Student: An arginine juts from a helix of this target, flanked by acidic residues and a leucine. The protein is a bacterial HicB family antitoxin from a type II toxin-antitoxin system, and the binder is a nanobody, numbered sequentially along its chain.

Target: MADYVYTIALEREEDGGFHAFWLALKGCHAPGDTLEEAIANVREAIALYLERRVEDGEEIPQEALLFQPLRIAV

Starting nanobody: QVQLAETGGGLVQPGGARTLSCAASESNIKFYGMGWYRQAPGKPRELVAEILDGGAEIYGDSLKGRFTISRDNAANTVNLQMNNLAPEDTALYYCNAARRTGGGRRDYWGQGTQVTVSS

The two are predicted to dock like this:
Amino acid sequence: MADYVYTIALEREEDGGFHAFWLALKGCHAPGDTLEEAIANVREAIALYLERRVEDGEEIPQEALLFQPLRIAV
Amino acid sequence: QVQLAETGGGLVQPGGARTLSCAASESNIKFYGMGWYRQAPGKPRELVAEILDGGAEIYGDSLKGRFTISRDNAANTVNLQMNNLAPEDTALYYCNAARRTGGGRRDYWGQGTQVTVSS
């Protein structure tokens, strides 16, 4: 069993609820009524995707992100 | 255990749209991650889209946001809306149902429906 670490993005939706996005694969995302649900749902999708890629002997997504806060004077 | 039947294939002109539908029987799709795969001649089968019971969606990298998957647990169906179709989308499209068991992932497949994009 291998552990992988990936970064997700979370957005609050206009109607309430949350949406989680897997940053290493933009097509992978999940909703939830709570933050906890959105995280759990995207975790499940990531796990299934990785499991299939590993079984097929294919490369898994690599996270190559850098985050830089910018101060903007207005 | 689950049986899957695809409909909606056919000939489509470039730029066109089409909805594929997959009807499930012998089991309820709420117990499965449902999805669509495609295979063009001479190419390996590739993921198009997958949707889990909790609403998580996974799309293949090559789709550029043109395809949308949805599931209807009450009707026991899963649909794939395809927009702005191009010749490279020509393939045999398969419905898939998958669930995890204690021994790993188990997949069930439909027979496939052909989508052909040409003028």

How do they meet?

Tutor: The structures and outcomes here are all model predictions, so experiments might show something different. That arginine, the target's Arg52, meets binder Tyr37, Glu50 and Asp107. The binder's CDR2 lies against the same helix and a neighbouring strand, while CDR3 reaches the target's Glu51.

Student: I'm tempted to drop p.Leu52Ala/p.Arg105Tyr from the panel. Would I miss a better binder?

Tutor: No, predicted binding declines, with no dependable pose. Binder Leu52 in CDR2 covers target Glu44, Ala45 and Leu48, which alanine probably cannot reach. Binder Arg105 in CDR3 sits beside the like-charged target Arg52, but any relief from replacing it doesn't rescue the pair.

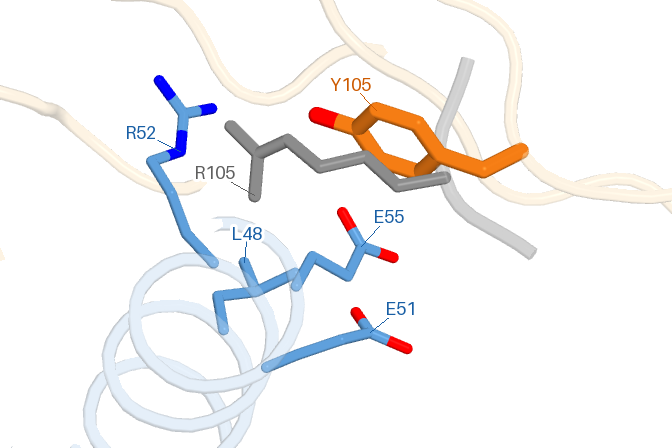
Here p.Arg105Tyr is overlaid on the parent's pose near target Leu48, Glu51, Arg52 and Glu55, with the old side chain gray, the new one orange and target residues blue. In every panel, a dashed line is a polar contact in that particular model; the text counts only contacts that most of the models share.

Student: Will p.Arg100Lys/p.Arg105Phe let the binder engage the target more strongly?

Tutor: No, less strongly, the model suggests, and placement becomes uncertain. Binder Arg100 in CDR3 forms a salt bridge with target Glu51. Lysine keeps the charge but has less reach, while phenylalanine removes the charge at 105. Either could be responsible.

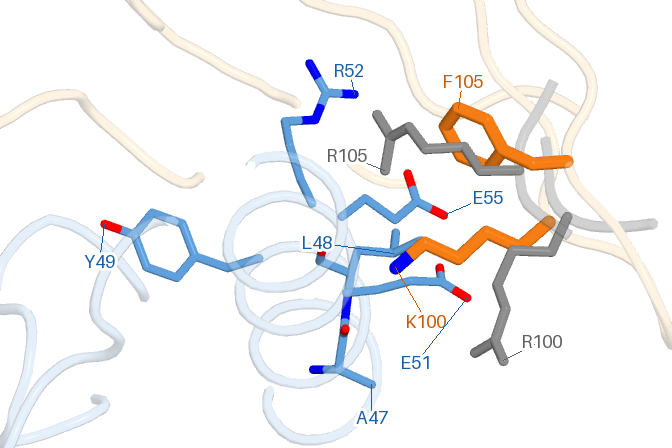
The p.Arg100Lys/p.Arg105Phe mutant is overlaid on the parent's pose near target Leu48, Glu51, Arg52 and Glu55.

Student: Would p.Gly54Lys/p.Ile58Met outcompete the parent sequence for the target?

Tutor: Yes, it is predicted to, and becomes the parent sequence. In CDR2, Met58 keeps isoleucine's contacts with target Cys28 and Ala45 and also reaches Leu48 and Tyr49. Binder Lys54 rests against target Asn41, where glycine made a backbone hydrogen bond. Flexible methionine plausibly fills the hydrophobic space between strand and helix better, though the changes aren't separated.

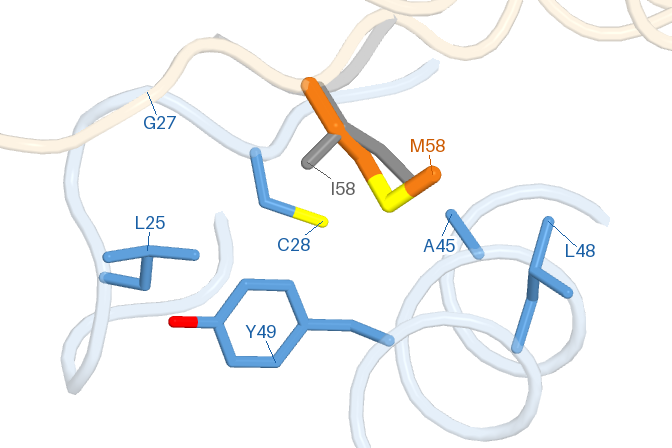
The p.Ile58Met change is shown among target Cys28, Ala45, Leu48 and Tyr49.

Student: Would skipping p.Leu52Phe cost me a better binder?

Tutor: No, computed binding falls. In this parent, binder Leu52 touches target Glu44 and Ala45. The ring adds Leu48, whose backbone also gains a hydrogen bond from binder Arg105. However, binder Glu50 loses its salt bridge to target Arg52, Met58 leaves target Leu48, and Tyr59 lies less closely against target Gly27. The ring may be unsettling its neighbours.

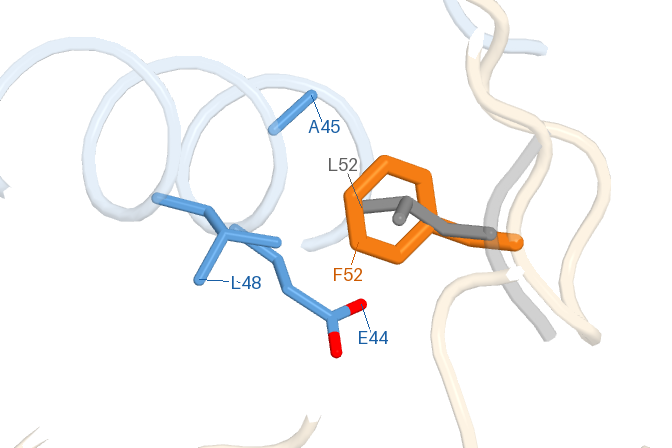
The p.Leu52Phe change is shown beside target Glu44, Ala45 and Leu48.

Student: Will p.Ala98Tyr strengthen the binder's hold?

Tutor: Yes, greatly, by prediction, so it joins the parent sequence. Ala98 in CDR3 only grazes target Arg52, whereas tyrosine lies against target Leu48 and Glu44 and hydrogen bonds to the latter. Binder Pro44 also gains contact with target Glu58, and binder Glu50 with Leu48, although Tyr59 eases off target Gly27. The larger side chain seems to fill unused space.

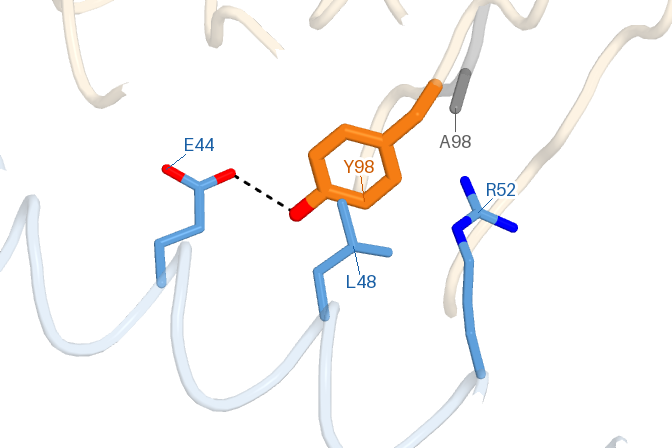
The p.Ala98Tyr change is shown with target Glu44, Leu48 and Arg52.

Student: Would p.Lys54Leu/p.Arg100Lys beat the parent sequence?

Tutor: No, it is expected to lose badly, without a settled pose. Leucine puts a greasy group where binder Lys54 meets the polar target Asn41, and lysine again replaces the arginine paired with target Glu51. I can't divide the blame.

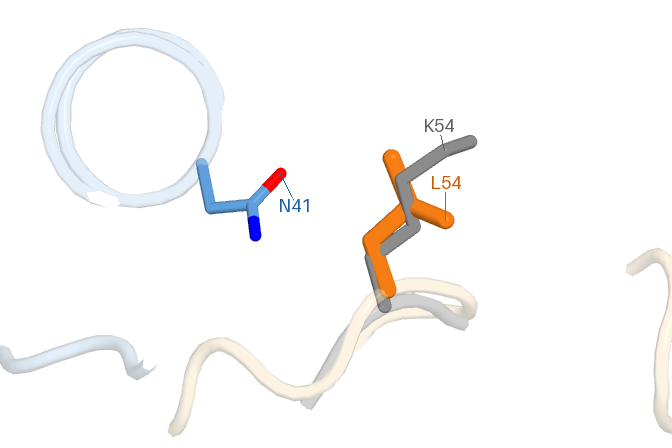
The p.Lys54Leu change is shown near target Asn41.

Student: If I leave out p.Ala56Lys/p.Tyr98Trp, do I miss an improvement?

Tutor: No, predicted binding drops sharply, and the model cannot place the binder reliably. Ala56 in CDR2 sits against target Ala30, where lysine may be too long. Tryptophan at 98 adds bulk and lacks the hydroxyl that tyrosine offers target Glu44.

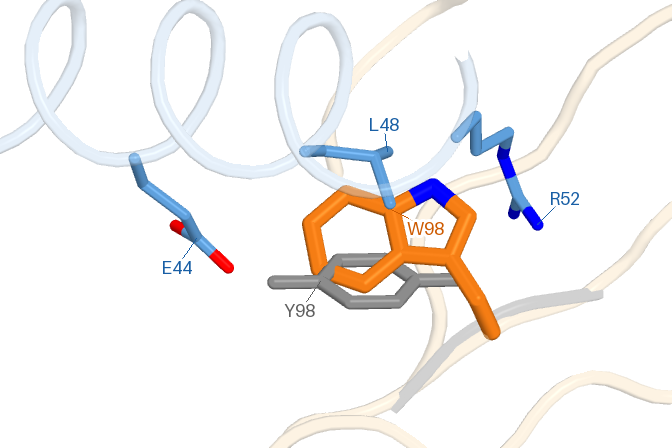
The p.Tyr98Trp change is overlaid on the parent's pose near target Glu44, Leu48 and Arg52.

Student: Will p.Gly55Arg make for stronger engagement?

Tutor: No, far weaker in the prediction, with no trustworthy arrangement. Gly55 in CDR2 just brushes target His29 and Pro31. Perhaps there is little room there, or the turn needs a backbone shape that glycine adopts most easily.

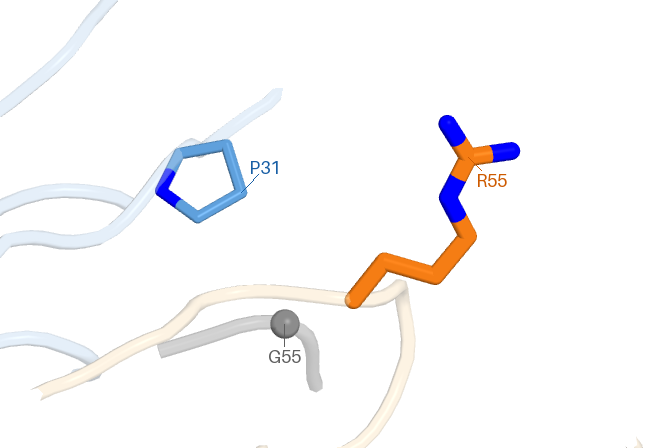
The p.Gly55Arg change is overlaid on the parent's pose near target Pro31.

Student: In competition with the parent sequence, would p.Glu57Tyr/p.Arg100Tyr win?

Tutor: No, it is predicted to lose heavily, and its position is unresolved. Glu57 in CDR2 lies against target His29, and their backbones hydrogen bond, which tyrosine could in principle preserve. Tyrosine at 100, though, cannot form the salt bridge to target Glu51, making it the likelier culprit.

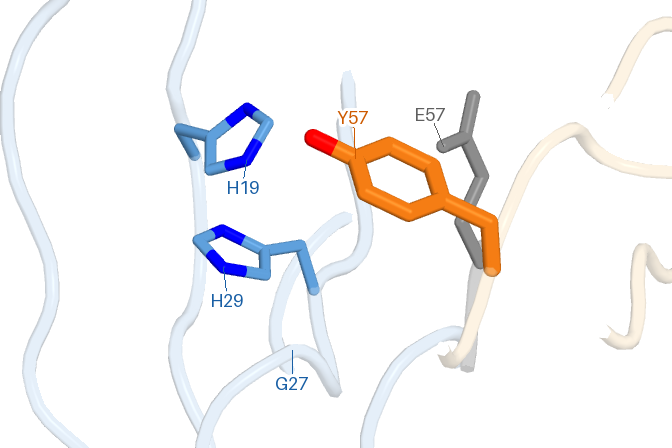
The p.Glu57Tyr change is shown near target His19, Gly27 and His29.

Student: Suppose I drop p.Gly55Gln/p.Arg100His. Is a better binder lost?

Tutor: No, modelled binding is much poorer, with no convincing pose. Glutamine replaces the glycine beside target Pro31, and histidine, short and mostly neutral, seems a poor partner for target Glu51. Both could contribute.

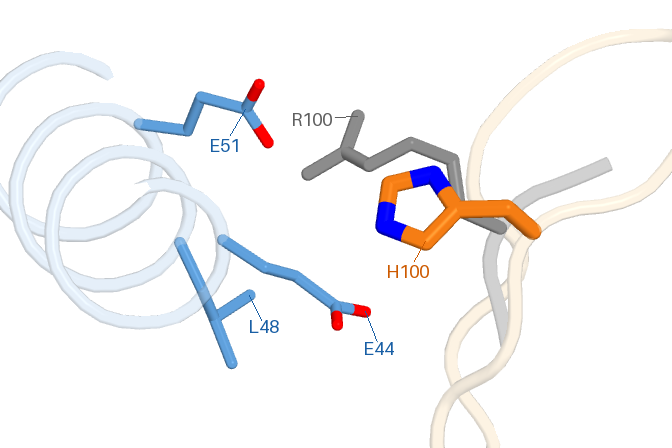
The p.Arg100His change is overlaid on the parent's pose near target Glu44, Leu48 and Glu51.

Student: Will p.Leu52Phe/p.Tyr98Val let the binder engage more strongly?

Tutor: Yes, more strongly by prediction, and both enter the parent sequence. Binder Phe52 adds target Leu48 to leucine's contacts with Glu44 and Ala45. Val98 still touches Leu48 but gives up tyrosine's contact and hydrogen bond with Glu44, and binder Lys54 leaves target Asn41. Since phenylalanine hurt when 98 was alanine, these positions may work together around Leu48, though valine's own contribution isn't isolated.

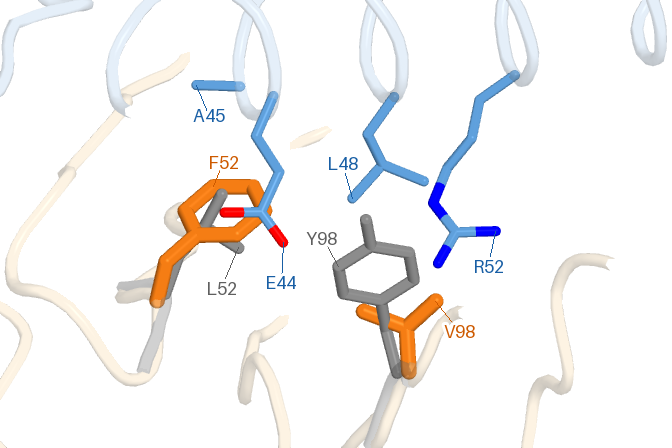
The p.Leu52Phe/p.Tyr98Val changes are shown with target Glu44, Ala45, Leu48 and Arg52.

Student: Would p.Glu50Gln outcompete this parent?

Tutor: Plausibly not; they look evenly matched in the model, so glutamate stays. Glu50 in CDR2 now touches target Leu48 without bridging to target Arg52. Similarly shaped glutamine makes the same contact, suggesting the charge matters little here.

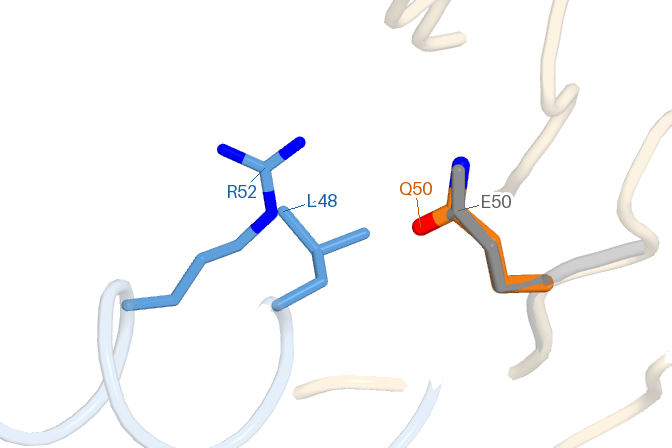
The p.Glu50Gln change is shown near target Leu48 and Arg52.

Student: I'm tempted to omit p.Gly55Ser. Would I overlook a better binder?

Tutor: No, expected binding declines steeply. Serine presses against target Pro31, which glycine only skims, and binder Glu50 regains its salt bridge to target Arg52. But binder Met58 loses target Leu48, and framework Trp109 loses target Arg52. With arginine also faring badly, I infer that even a small side chain disturbs this turn or its seating.

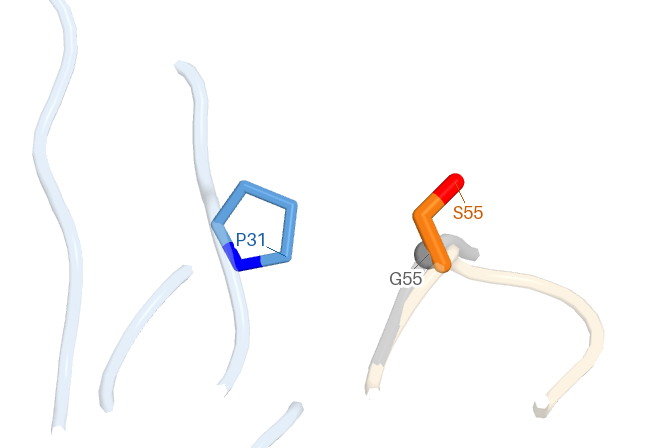
The p.Gly55Ser change is shown beside target Pro31.

Student: Will p.Arg100Asp/p.Arg105His tighten the interaction?

Tutor: No, it is predicted to be far weaker, and the binder shifts. In this parent, Arg100 pairs with target Glu51, while Arg105 lies against target Leu48 and bridges to Glu51 and Glu55. Afterwards Asp100 merely grazes target His29, and His105 finds no lasting partner. Binder Pro44, Met58 and Asp61 lose their respective contacts with target Glu58, Leu48 and Leu25. The acidic patch presumably repels aspartate.

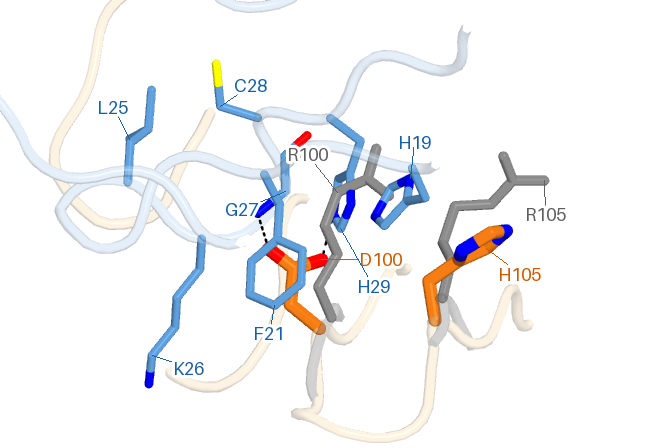
The p.Arg100Asp/p.Arg105His changes are shown near target His19, Phe21 and Leu25 through His29, with the old binder overlaid on the new pose.

Student: Would p.Arg100Asn/p.Arg105Tyr displace the parent sequence from the target?

Tutor: No, the model has it losing by a wide margin, with no reliable docking. Neither neutral replacement can keep the arginines' salt bridges to target Glu51 and Glu55, so avoiding a negative charge is apparently not enough.

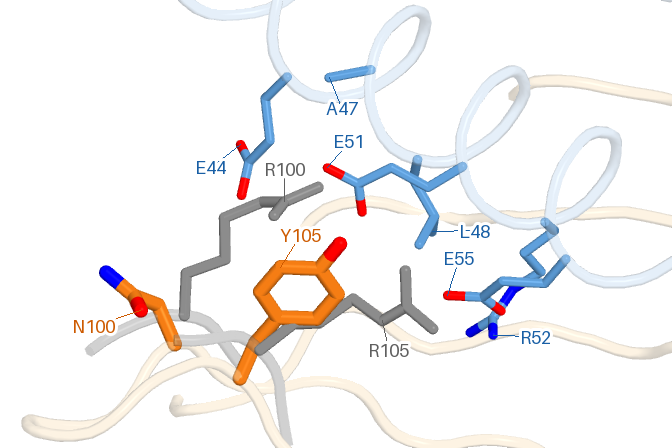
The p.Arg100Asn/p.Arg105Tyr mutant is overlaid on the parent's pose near target Leu48, Glu51, Arg52 and Glu55.

Student: Would cutting p.Phe52Val/p.Arg100His from the panel sacrifice a better binder?

Tutor: No, predicted binding is much worse, and no clear pose emerges. Valine probably covers less of target Glu44, Ala45 and Leu48 than phenylalanine does, but histidine also replaces the partner of target Glu51, obscuring valine's effect.

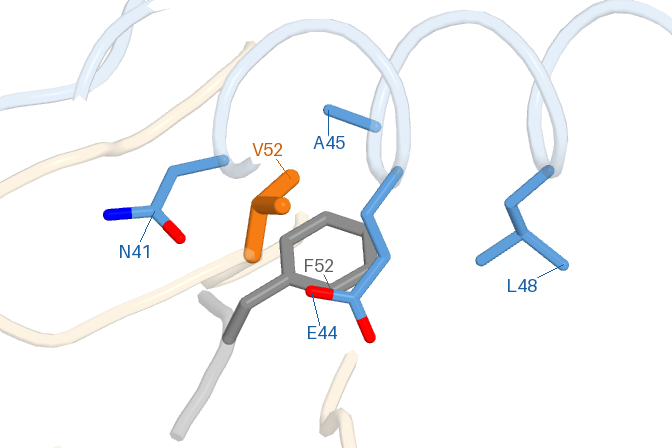
The p.Phe52Val change is overlaid on the parent's pose near target Asn41, Glu44, Ala45 and Leu48.

Student: Will p.Arg100Met let the binder engage more strongly?

Tutor: No, much less strongly, as computed. Methionine is long but uncharged, and the salt bridge gives way to glancing contact with target Glu44 and Glu51. Binder Arg105 settles against Glu51, but binder Pro44 loses target Glu58 and Met58 loses target Leu48. This isolates Arg100, and suggests that its charged tip helps seat the whole interface.

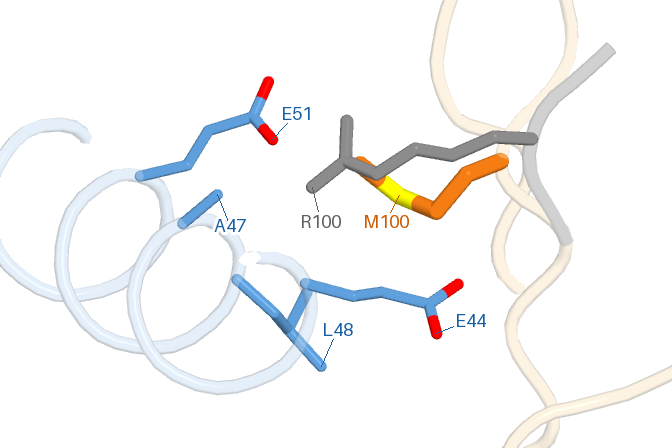
The p.Arg100Met change is shown near target Glu44, Ala47, Leu48 and Glu51.

Student: Which design comes out best overall?

Tutor: The one carrying p.Leu52Phe/p.Gly54Lys/p.Ile58Met/p.Ala98Val. It has a confidently modelled interface and is predicted to bind far better than the starting nanobody.

Its sequence: QVQLAETGGGLVQPGGARTLSCAASESNIKFYGMGWYRQAPGKPRELVAEIFDKGAEMYGDSLKGRFTISRDNAANTVNLQMNNLAPEDTALYYCNAVRRTGGGRRDYWGQGTQVTVSS

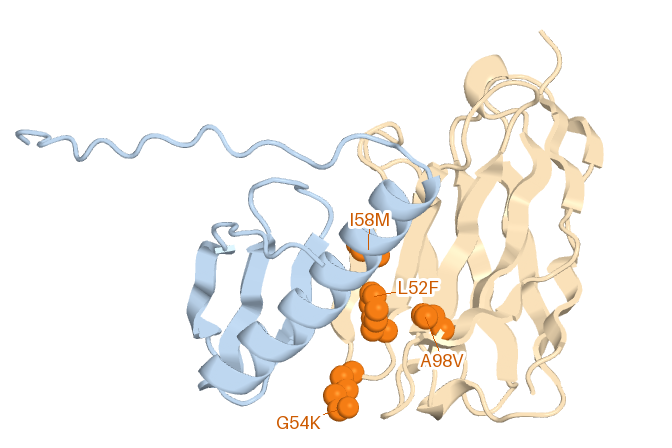
The whole final complex is shown with the target pale blue, the binder pale orange and side chains that differ from the start as orange spheres.

Student: So what does this target want from a binder?

Tutor: The predictions favor hydrophobic cover around target Leu48. Binder Met58 spans the space between strand and helix, and Phe52 works when paired with Val98. With leucine at 52, tyrosine at 98 does much better than alanine, so choose these positions together.

They also favor arginine at binder position 100, facing target Glu51. Arg105 reaches target Glu51 and Glu55 and looks worth keeping, though it is never changed alone. Target Arg52 is held by binder Tyr37, Asn96, Asp107 and Trp109, a mix of aromatic, polar and acidic groups whose replacement is untested. Binder Glu57 and Tyr59 make backbone hydrogen bonds to target His29 and Gly27, while position 50 accepts glutamate or glutamine.

The predictions argue against replacing Gly55 or removing the positive charge facing the acidic patch, and every mutant with lysine at 100 also fares worse. Small side chains at binder position 52 and tryptophan at 98 look unpromising too, though that evidence comes only from paired changes.